Editing a minibinder against ribosomal protein uL10

The target is large ribosomal subunit protein uL10 from a candidate division WOR-3 bacterium.

Target sequence: MIKEEKINKVKELKEILQKATGIYFVDFTHIPANELSKIRMRFREEKIRMIVVKNNLCELALRELNFPPETSDFLVGPTALIVANGEPVKAAKIIKELKVLRFKGSVVENRIFYEKDFEFLASIPTKEELYSQIFNYFLSPVWELVFVLENKIRELIFILETLTSEKQKN

Starting binder: SAKIARAIQLVQEMLQIIKEFKEKKQRELAAAGGKSEMLKLMIREITEMQNFFREVLRALQRMAAQ

In silico complex, binder last:
């Protein structure tokens, strides 16, 4: 590969990663190409990108963006990046739903999560899940309780929206 | 970090309100001799809501610990 081509690939990867609210490192070993295409489509439905990367180029891109050096530990073996620009925890939920990708680690809101943290990360409710749950309770026999909680729920949703939409630099 | 701490406080306050409401409905069901299907349904729904916010609290507390 010509040195200029490597530089351009790293630059392109950096542009994608710089805008991300969540980056997930996954192993796709033993997954046929036709299944990878279906998986990529599933992520695209939620406007999430799946990118197969060369580990050395990805490591360089992460280093140049000043990501924590621990992210290099996730770049061992066949690696794909799941890159989210919106609600970052939604990607974790899709990885859990599909059950074919092995979660190696992630960077979400400038925090590192390891393989042991996957189930926990996937359990965080999205904004849409919160709204849907609140709406369903409002239609249920316990709507009076929801009414009493209303102001606190509204403030919680506002905080969660702020956390998920905030772009942070270290 | 201050936002996460506020979110934790809000969820804790909501869980206390939910607990008190659940206890009130349990007393009403006991006063009805355990025979109100509506109160049983309400207590079940309150318990599901309680479990949901407990999971939210757990997630927020782990985020704060990192």
């Amino acid at each position: 590969m010509i040195k200029e081509e490597k530089i351009n690939k790293v630059k392109e990867l950096k542009e994608i990663l710089q805008k991300a609210t969540g980056i997930y490192f996954v192993d796709f070993t033993h997954i046929p190409a036709n299944e990878l295409s279906k998986i990529r489509m599933r992520f695209r439905e939620e406007k999430i990108r799946m990118i197969v990367v060369k580990n050395n180029l990805c490591e360089l891109a992460l280093r140049e963006l000043n990501f924590p050096p621990e992210t290099s530990d996730f770049l061992v073996g066949p690696t794909a990046l799941i890159v989210a620009n919106g609600e970052p925890v939604k990607a974790a939920k899709i990885i859990k739903e599909l059950k074919v990708l092995r979660f190696k680690g992630s960077v979400v809101e400038n925090r590192i999560f390891y393989e042991k943290d996957f189930e926990f990360l996937a359990s965080i409710p999205t904004k849409e899940e919160l709204y849907s749950q609140i709406f369903n309770y409002f239609l249920s026999p316990v709507w009076e309780l929801v009414f009493v909680l209303e102001n606190k729920i509204r403030e919680l949703i506002f905080i969660l929206e702020t956390l998920t939409s905030e772009k942070q630099k270290n | 970090s201050a936002k996460i701490a506020r979110a934790i406080q809000l969820v804790q306050e909501m869980l206390q309100i939910i607990k008190e409401f659940k206890e009130k409905k349990q007393r009403e069901l006991a006063a009805a001799g355990g025979k109100s299907e509506m109160l049983k349904l309400m207590i079940r729904e309150i318990t599901e809501m309680q479990n949901f916010f407990r999971e939210v609290l757990r997630a927020l507390q782990r985020m704060a610990a990192q």

All structures and binding outcomes here are computed predictions, not experimental measurements.

1. The first round applies E48I+R62F to the binder's second helix, where E48 grazes target Y137 and R62 rests against target F120. The edited sequence is predicted to bind about as tightly as the start, which remains the current lead. I48 still grazes Y137, while F62 moves to target F113 and D117 and binder R58 covers F120, apparently an even exchange.

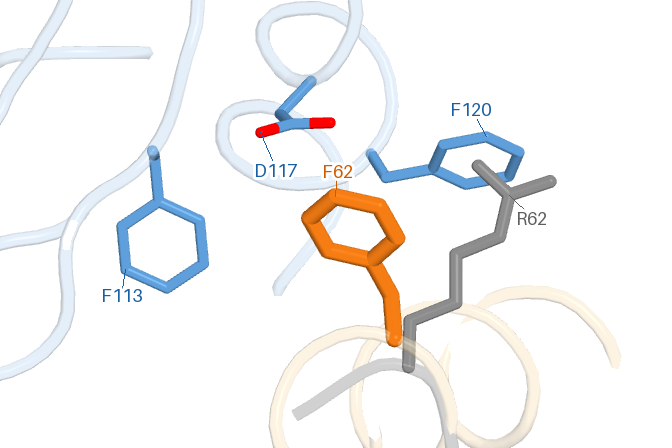
R62F with target F113, D117 and F120 (old side chain gray, new orange, target blue). Only one of the repeated predictions is pictured each time, with dashes for its possible hydrogen bonds; the text follows the consensus of the predictions, so the two can differ.

2. M14I+M63F+Q66K alters first-helix M14, on target L149, K152 and I153; M63, on target R111 and I124; and terminal Q66, along target R111 to F113. The computed verdict is beneficial, and the edits are kept. I14 loses I153, F63 adds target V108, E109, F113 and L121, and K66 forms a salt bridge with target D117. Broader aromatic packing and charge pairing plausibly contribute.

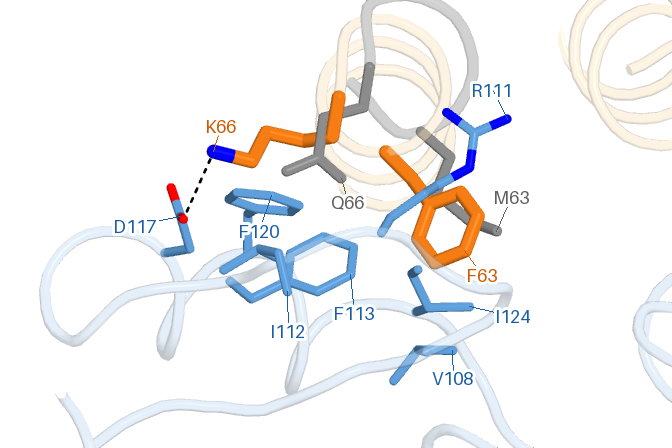
M63F+Q66K with target V108, R111, F113, D117 and I124.

3. I46S+R62H replaces I46, against target V142 and L145, and R62, against target F120. The pair is predicted to benefit binding and is carried forward. S46 makes only glancing contact, while H62 keeps F120 and hydrogen-bonds to target D117. That bond may help, as may binder F21 newly reaching V142.

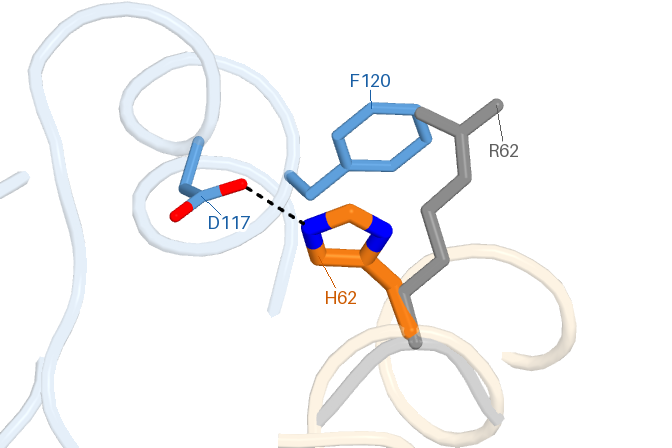
R62H with target D117 and F120.

4. R6H+A7L+I17K edits the first helix: R6 pairs with target E155, A7 skims target L156 and I159, and I17 meets target V148, L149 and K152. The variant is predicted to show weaker binding than the current lead. Although L7 gains packing, H6 trades the salt bridge for a hydrogen bond and K17 leaves K152, possibly through charge repulsion.

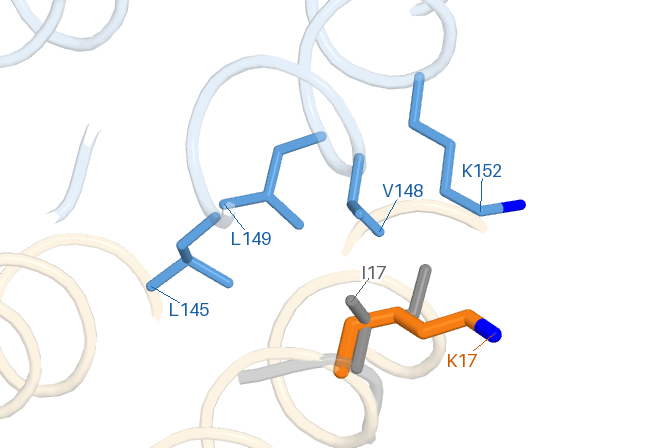
I17K with target V148, L149 and K152.

5. E13Y+E45F+E48W replaces three glutamates: E13 pairs with target K152, while E45 and E48 hydrogen-bond to target S140 and Y137, respectively. Predicted affinity falls sharply. The variant cannot be placed reliably, so its contacts are unknown; exchanging three polar partners for bulky rings may be too disruptive.

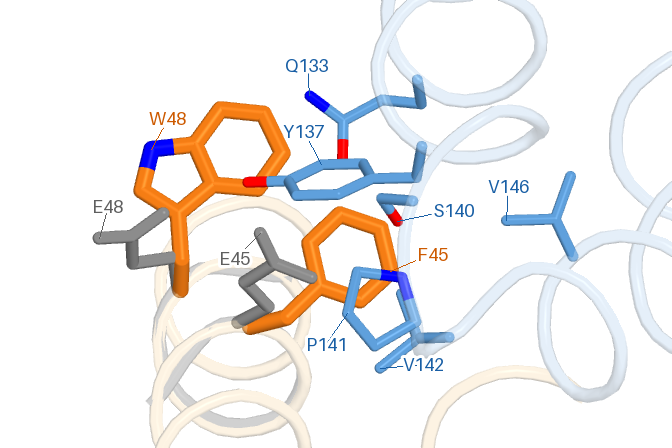
E45F+E48W overlaid on the current lead's pose, with target Y137, S140 and V142.

6. K3R+M49Q changes K3, hydrogen-bonded to the target T162 backbone, and M49, against target Y137 and V146. Modelled binding weakens. R3 retains its bond, and Q49 bonds to target Q133 and Y137 but loses V146, suggesting that polar contacts substitute poorly for methionine's packing.

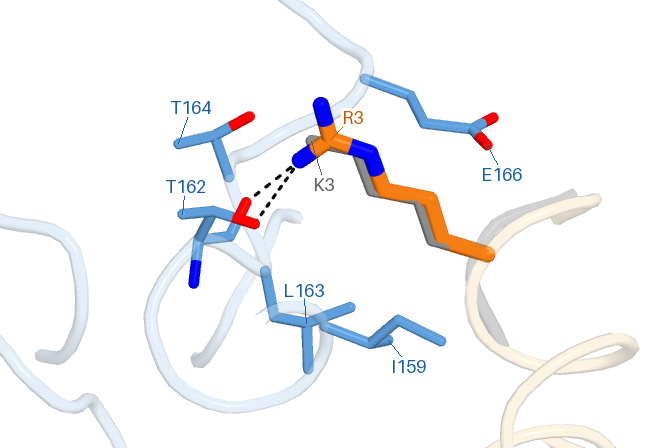
K3R with target T162, L163 and E166.

7. E55R+H62R+K66Q alters E55, which brushes target S123, and H62 and K66, both partners of target D117. This sequence is predicted to bind more loosely. R55 has no stable partner, R62 gains a salt bridge to D117, and Q66 loses both its bridge and its bond to the target I112 backbone. The terminal losses may outweigh the gain.

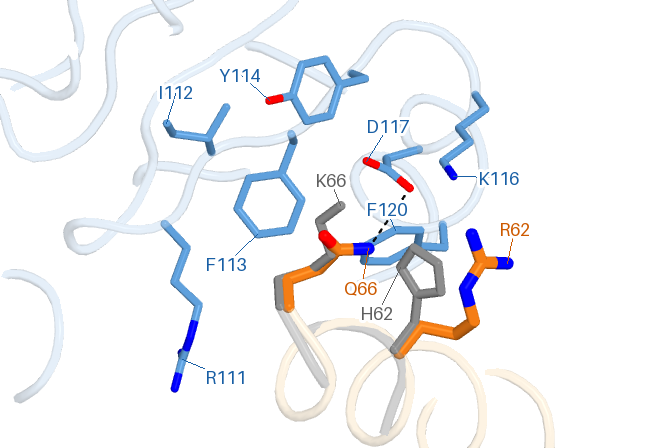
H62R+K66Q with target I112, F113, D117 and F120.

8. F53Y+V56Y edits the second helix, where F53 touches target L130, Q133 and I153, and V56 touches target P125. The prediction is favorable, making this the current lead. Y53 gives up L130, while Y56 spans target P125, L130 and L156, probably filling space that valine cannot reach.

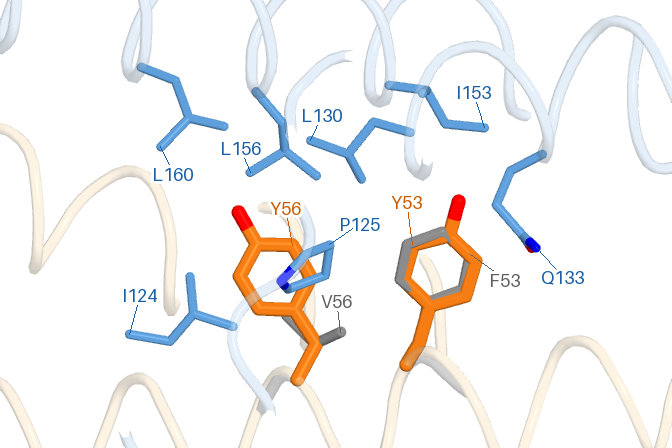
F53Y+V56Y with target P125, L130, Q133, I153 and L156.

9. M42Q+F52Q+E55R replaces M42, on target P141 and V142; F52, on target P125, E129, L130 and Q133; and E55, on target S123. The combination is predicted to aid binding and is retained. Q52 and R55 largely disengage, but Q42 hydrogen-bonds to the P141 backbone, and binder Y53 and Y56 both bond to Q133. These bonds may more than repay the lost packing.

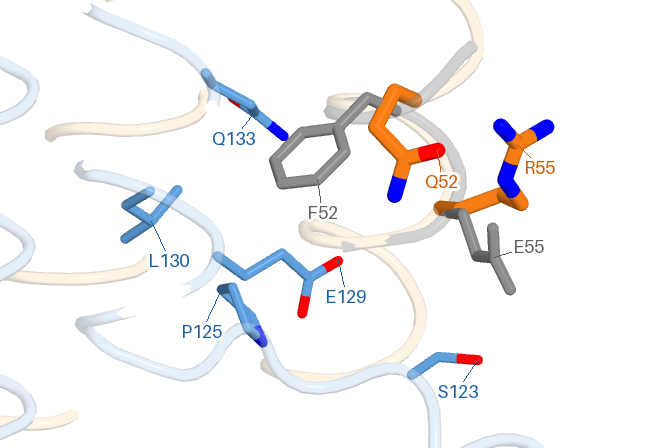
F52Q+E55R with target S123, P125, E129 and Q133.

10. K3L+M49I changes K3, now bonded to target T162 and paired with target E166, and M49, on target Y137 and L149. Much weaker binding than the current lead's is expected. L3 packs without either polar link, and I49 loses L149, perhaps because its branched side chain lacks methionine's reach.

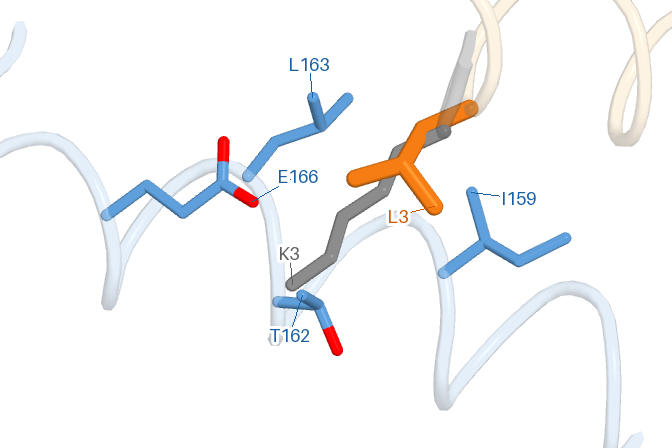
K3L with target I159, T162, L163 and E166.

11. Y53F+A59S+H62R alters Y53 and H62, hydrogen-bonded to target Q133 and D117 respectively, and A59, against target F120, S123 and I124. Computed affinity drops steeply. F53 shifts to target L130 and I153, S59 loses F120, and R62 loses D117. Removing two hydrogen bonds is a plausible cause.

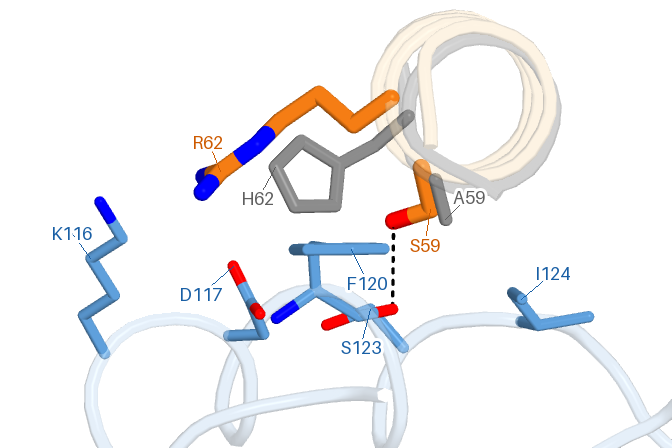
A59S+H62R with target D117, F120, S123 and I124.

12. I18R+L41V replaces I18, on target L145 and L149, and L41, on target P141. Binding is expected to weaken greatly. R18 bonds to target Y137 but leaves L145, and the shorter V41 disengages. A charge beside the target's leucines and the lost packing probably both carry a cost.

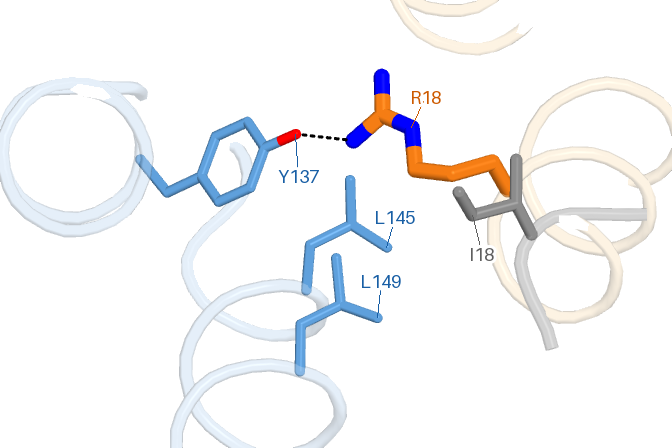
I18R with target Y137, L145 and L149.

13. S46V+Y53F+R58M changes S46, barely reaching target V142 and L145; Y53, bonded to target Q133; and R58, brushing target F120. The sequence is predicted to bind less tightly. V46 remains marginal and M58 settles against F120, while F53 again loses Q133, consistent with a useful role for the tyrosine hydroxyl.

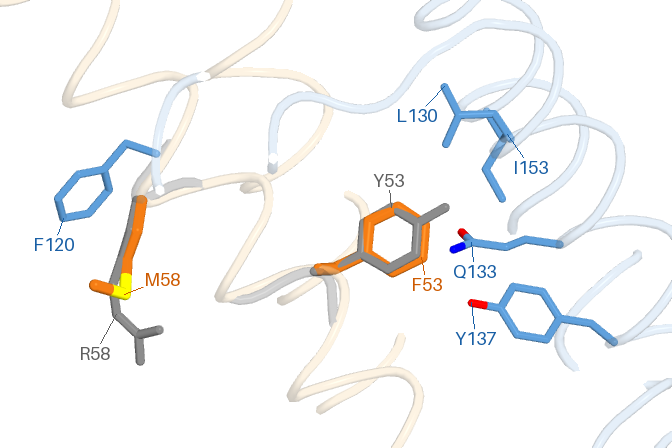
Y53F+R58M with target F120, Q133 and I153.

14. L10K+I14L+Y56E edits L10, on target K152, E155 and L156; I14, on target L149, K152 and I153; and Y56, whose partners include target P125, E129 and Q133. The computed verdict is strongly detrimental. No dependable arrangement emerges, so repulsion of K10 by K152, or E56 by E129, remains conjecture.

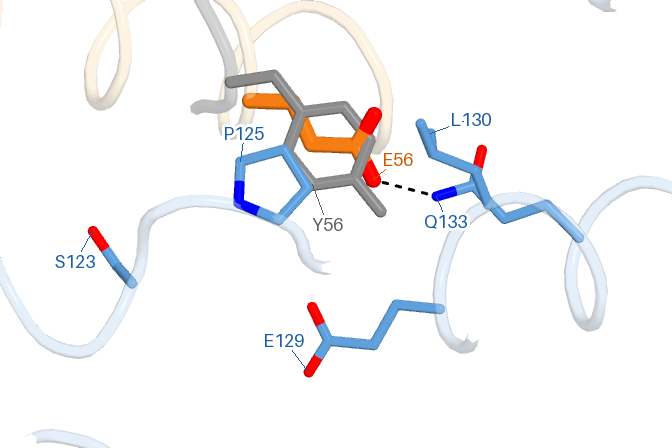
Y56E with target P125, E129, L130 and Q133.

15. L10P+I18V+F21Y alters L10, on target K152, E155 and L156; I18, on target L145 and L149; and F21, on target V142 and L145. The edits are predicted to harm binding. P10 touches only target I159, V18 loses L145, and Y21 keeps both partners. Proline probably distorts the first helix.

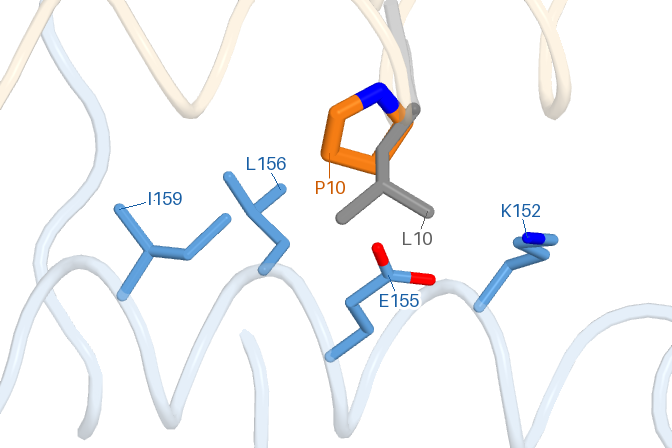
L10P with target K152, E155, L156 and I159.

16. L10Y+I17T+K66R revisits L10 in the same site, alongside I17, on target L149 and K152, and K66, paired with target D117. The variant is expected to bind more weakly than the current lead. Y10 bonds to target E155 but leaves target L156, T17 loses K152, and R66 preserves the salt bridge. Poorer first-helix packing is the likelier explanation.

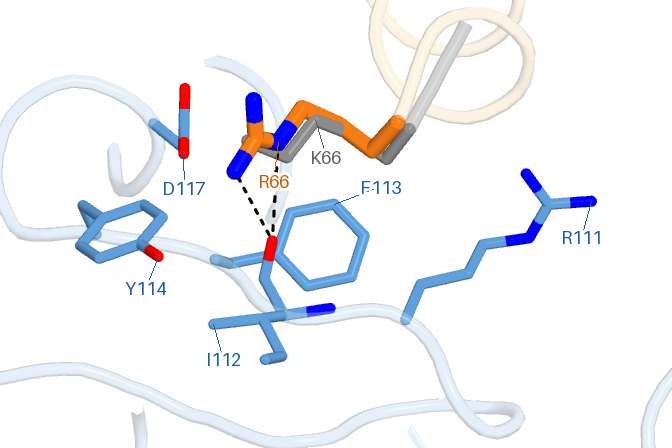
K66R with target I112, F113, Y114 and D117.

17. E13I+F21M+M49K replaces E13, paired with target K152; F21, on target V142 and L145; and M49, on target Y137 and L149. Predicted affinity declines severely. The binder's placement is too uncertain to explain this, though removing a salt bridge and putting lysine among hydrophobic residues could both hurt.

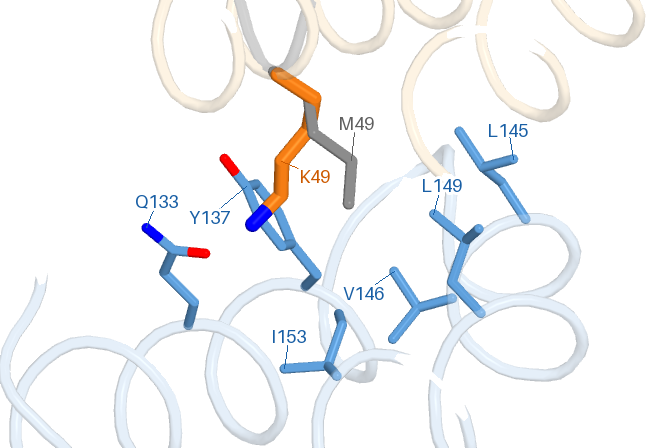
M49K overlaid on the current lead's pose, with target Y137, L145 and L149.

18. L10R+I14P changes L10 and I14, which together cover target L149, K152, I153, E155 and L156. Modelled binding weakens greatly. R10 gains a salt bridge to E155, but P14 hardly reaches the target, and binder E13 and I17 lose their packing against K152. A mid-helix proline likely disturbs the whole face.

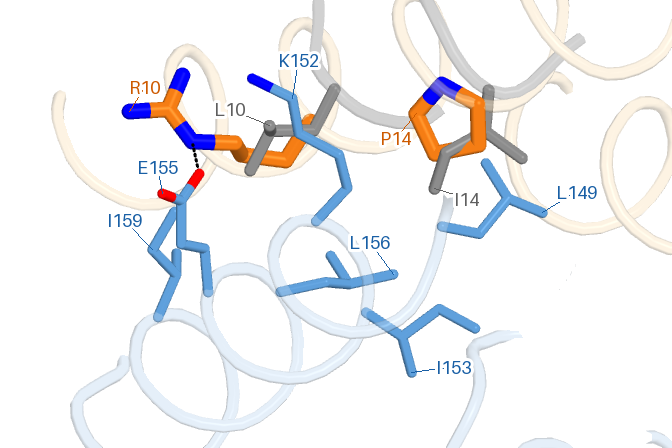
L10R+I14P with target L149, K152, E155 and L156.

The best design comes from round 9 and is predicted to bind far better than the start. It carries M14I+M42Q+I46S+F52Q+F53Y+E55R+V56Y+R62H+M63F+Q66K.

Final binder: SAKIARAIQLVQEILQIIKEFKEKKQRELAAAGGKSEMLKLQIRESTEMQNQYRRYLRALQHFAAK

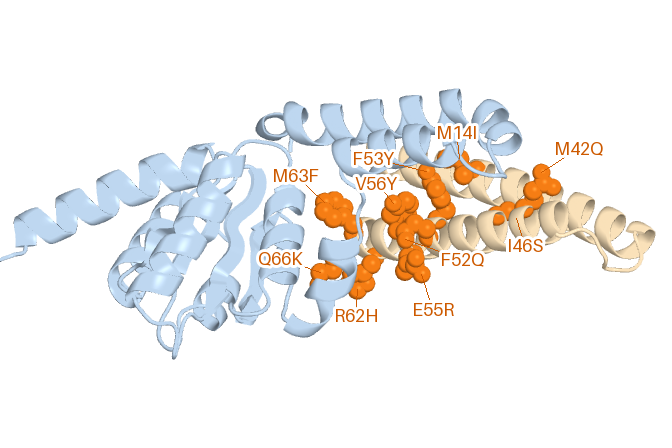
The final complex, with target pale blue, binder pale orange and changed side chains as orange spheres.

Because every round combines edits, individual preferences are inferred. On the binder's first helix, the predictions favor hydrophobic L10, I14, I17, I18 and F21 along target V142 to L156, flanked by charged K3, R6 and E13 opposite target E166, E155 and K152.

On the second helix, they favor L41, Q42 and E45 around target P141, a flexible nonpolar M49, and tyrosines at 53 and 56 that hydrogen-bond to target Q133. Near the binder's end, they favor aromatic F63 against the target's strands, with H62 and K66 engaging target D117. They disfavor prolines in the first helix, charges at hydrophobic contact positions, and replacing these salt bridges and hydrogen bonds with packing alone.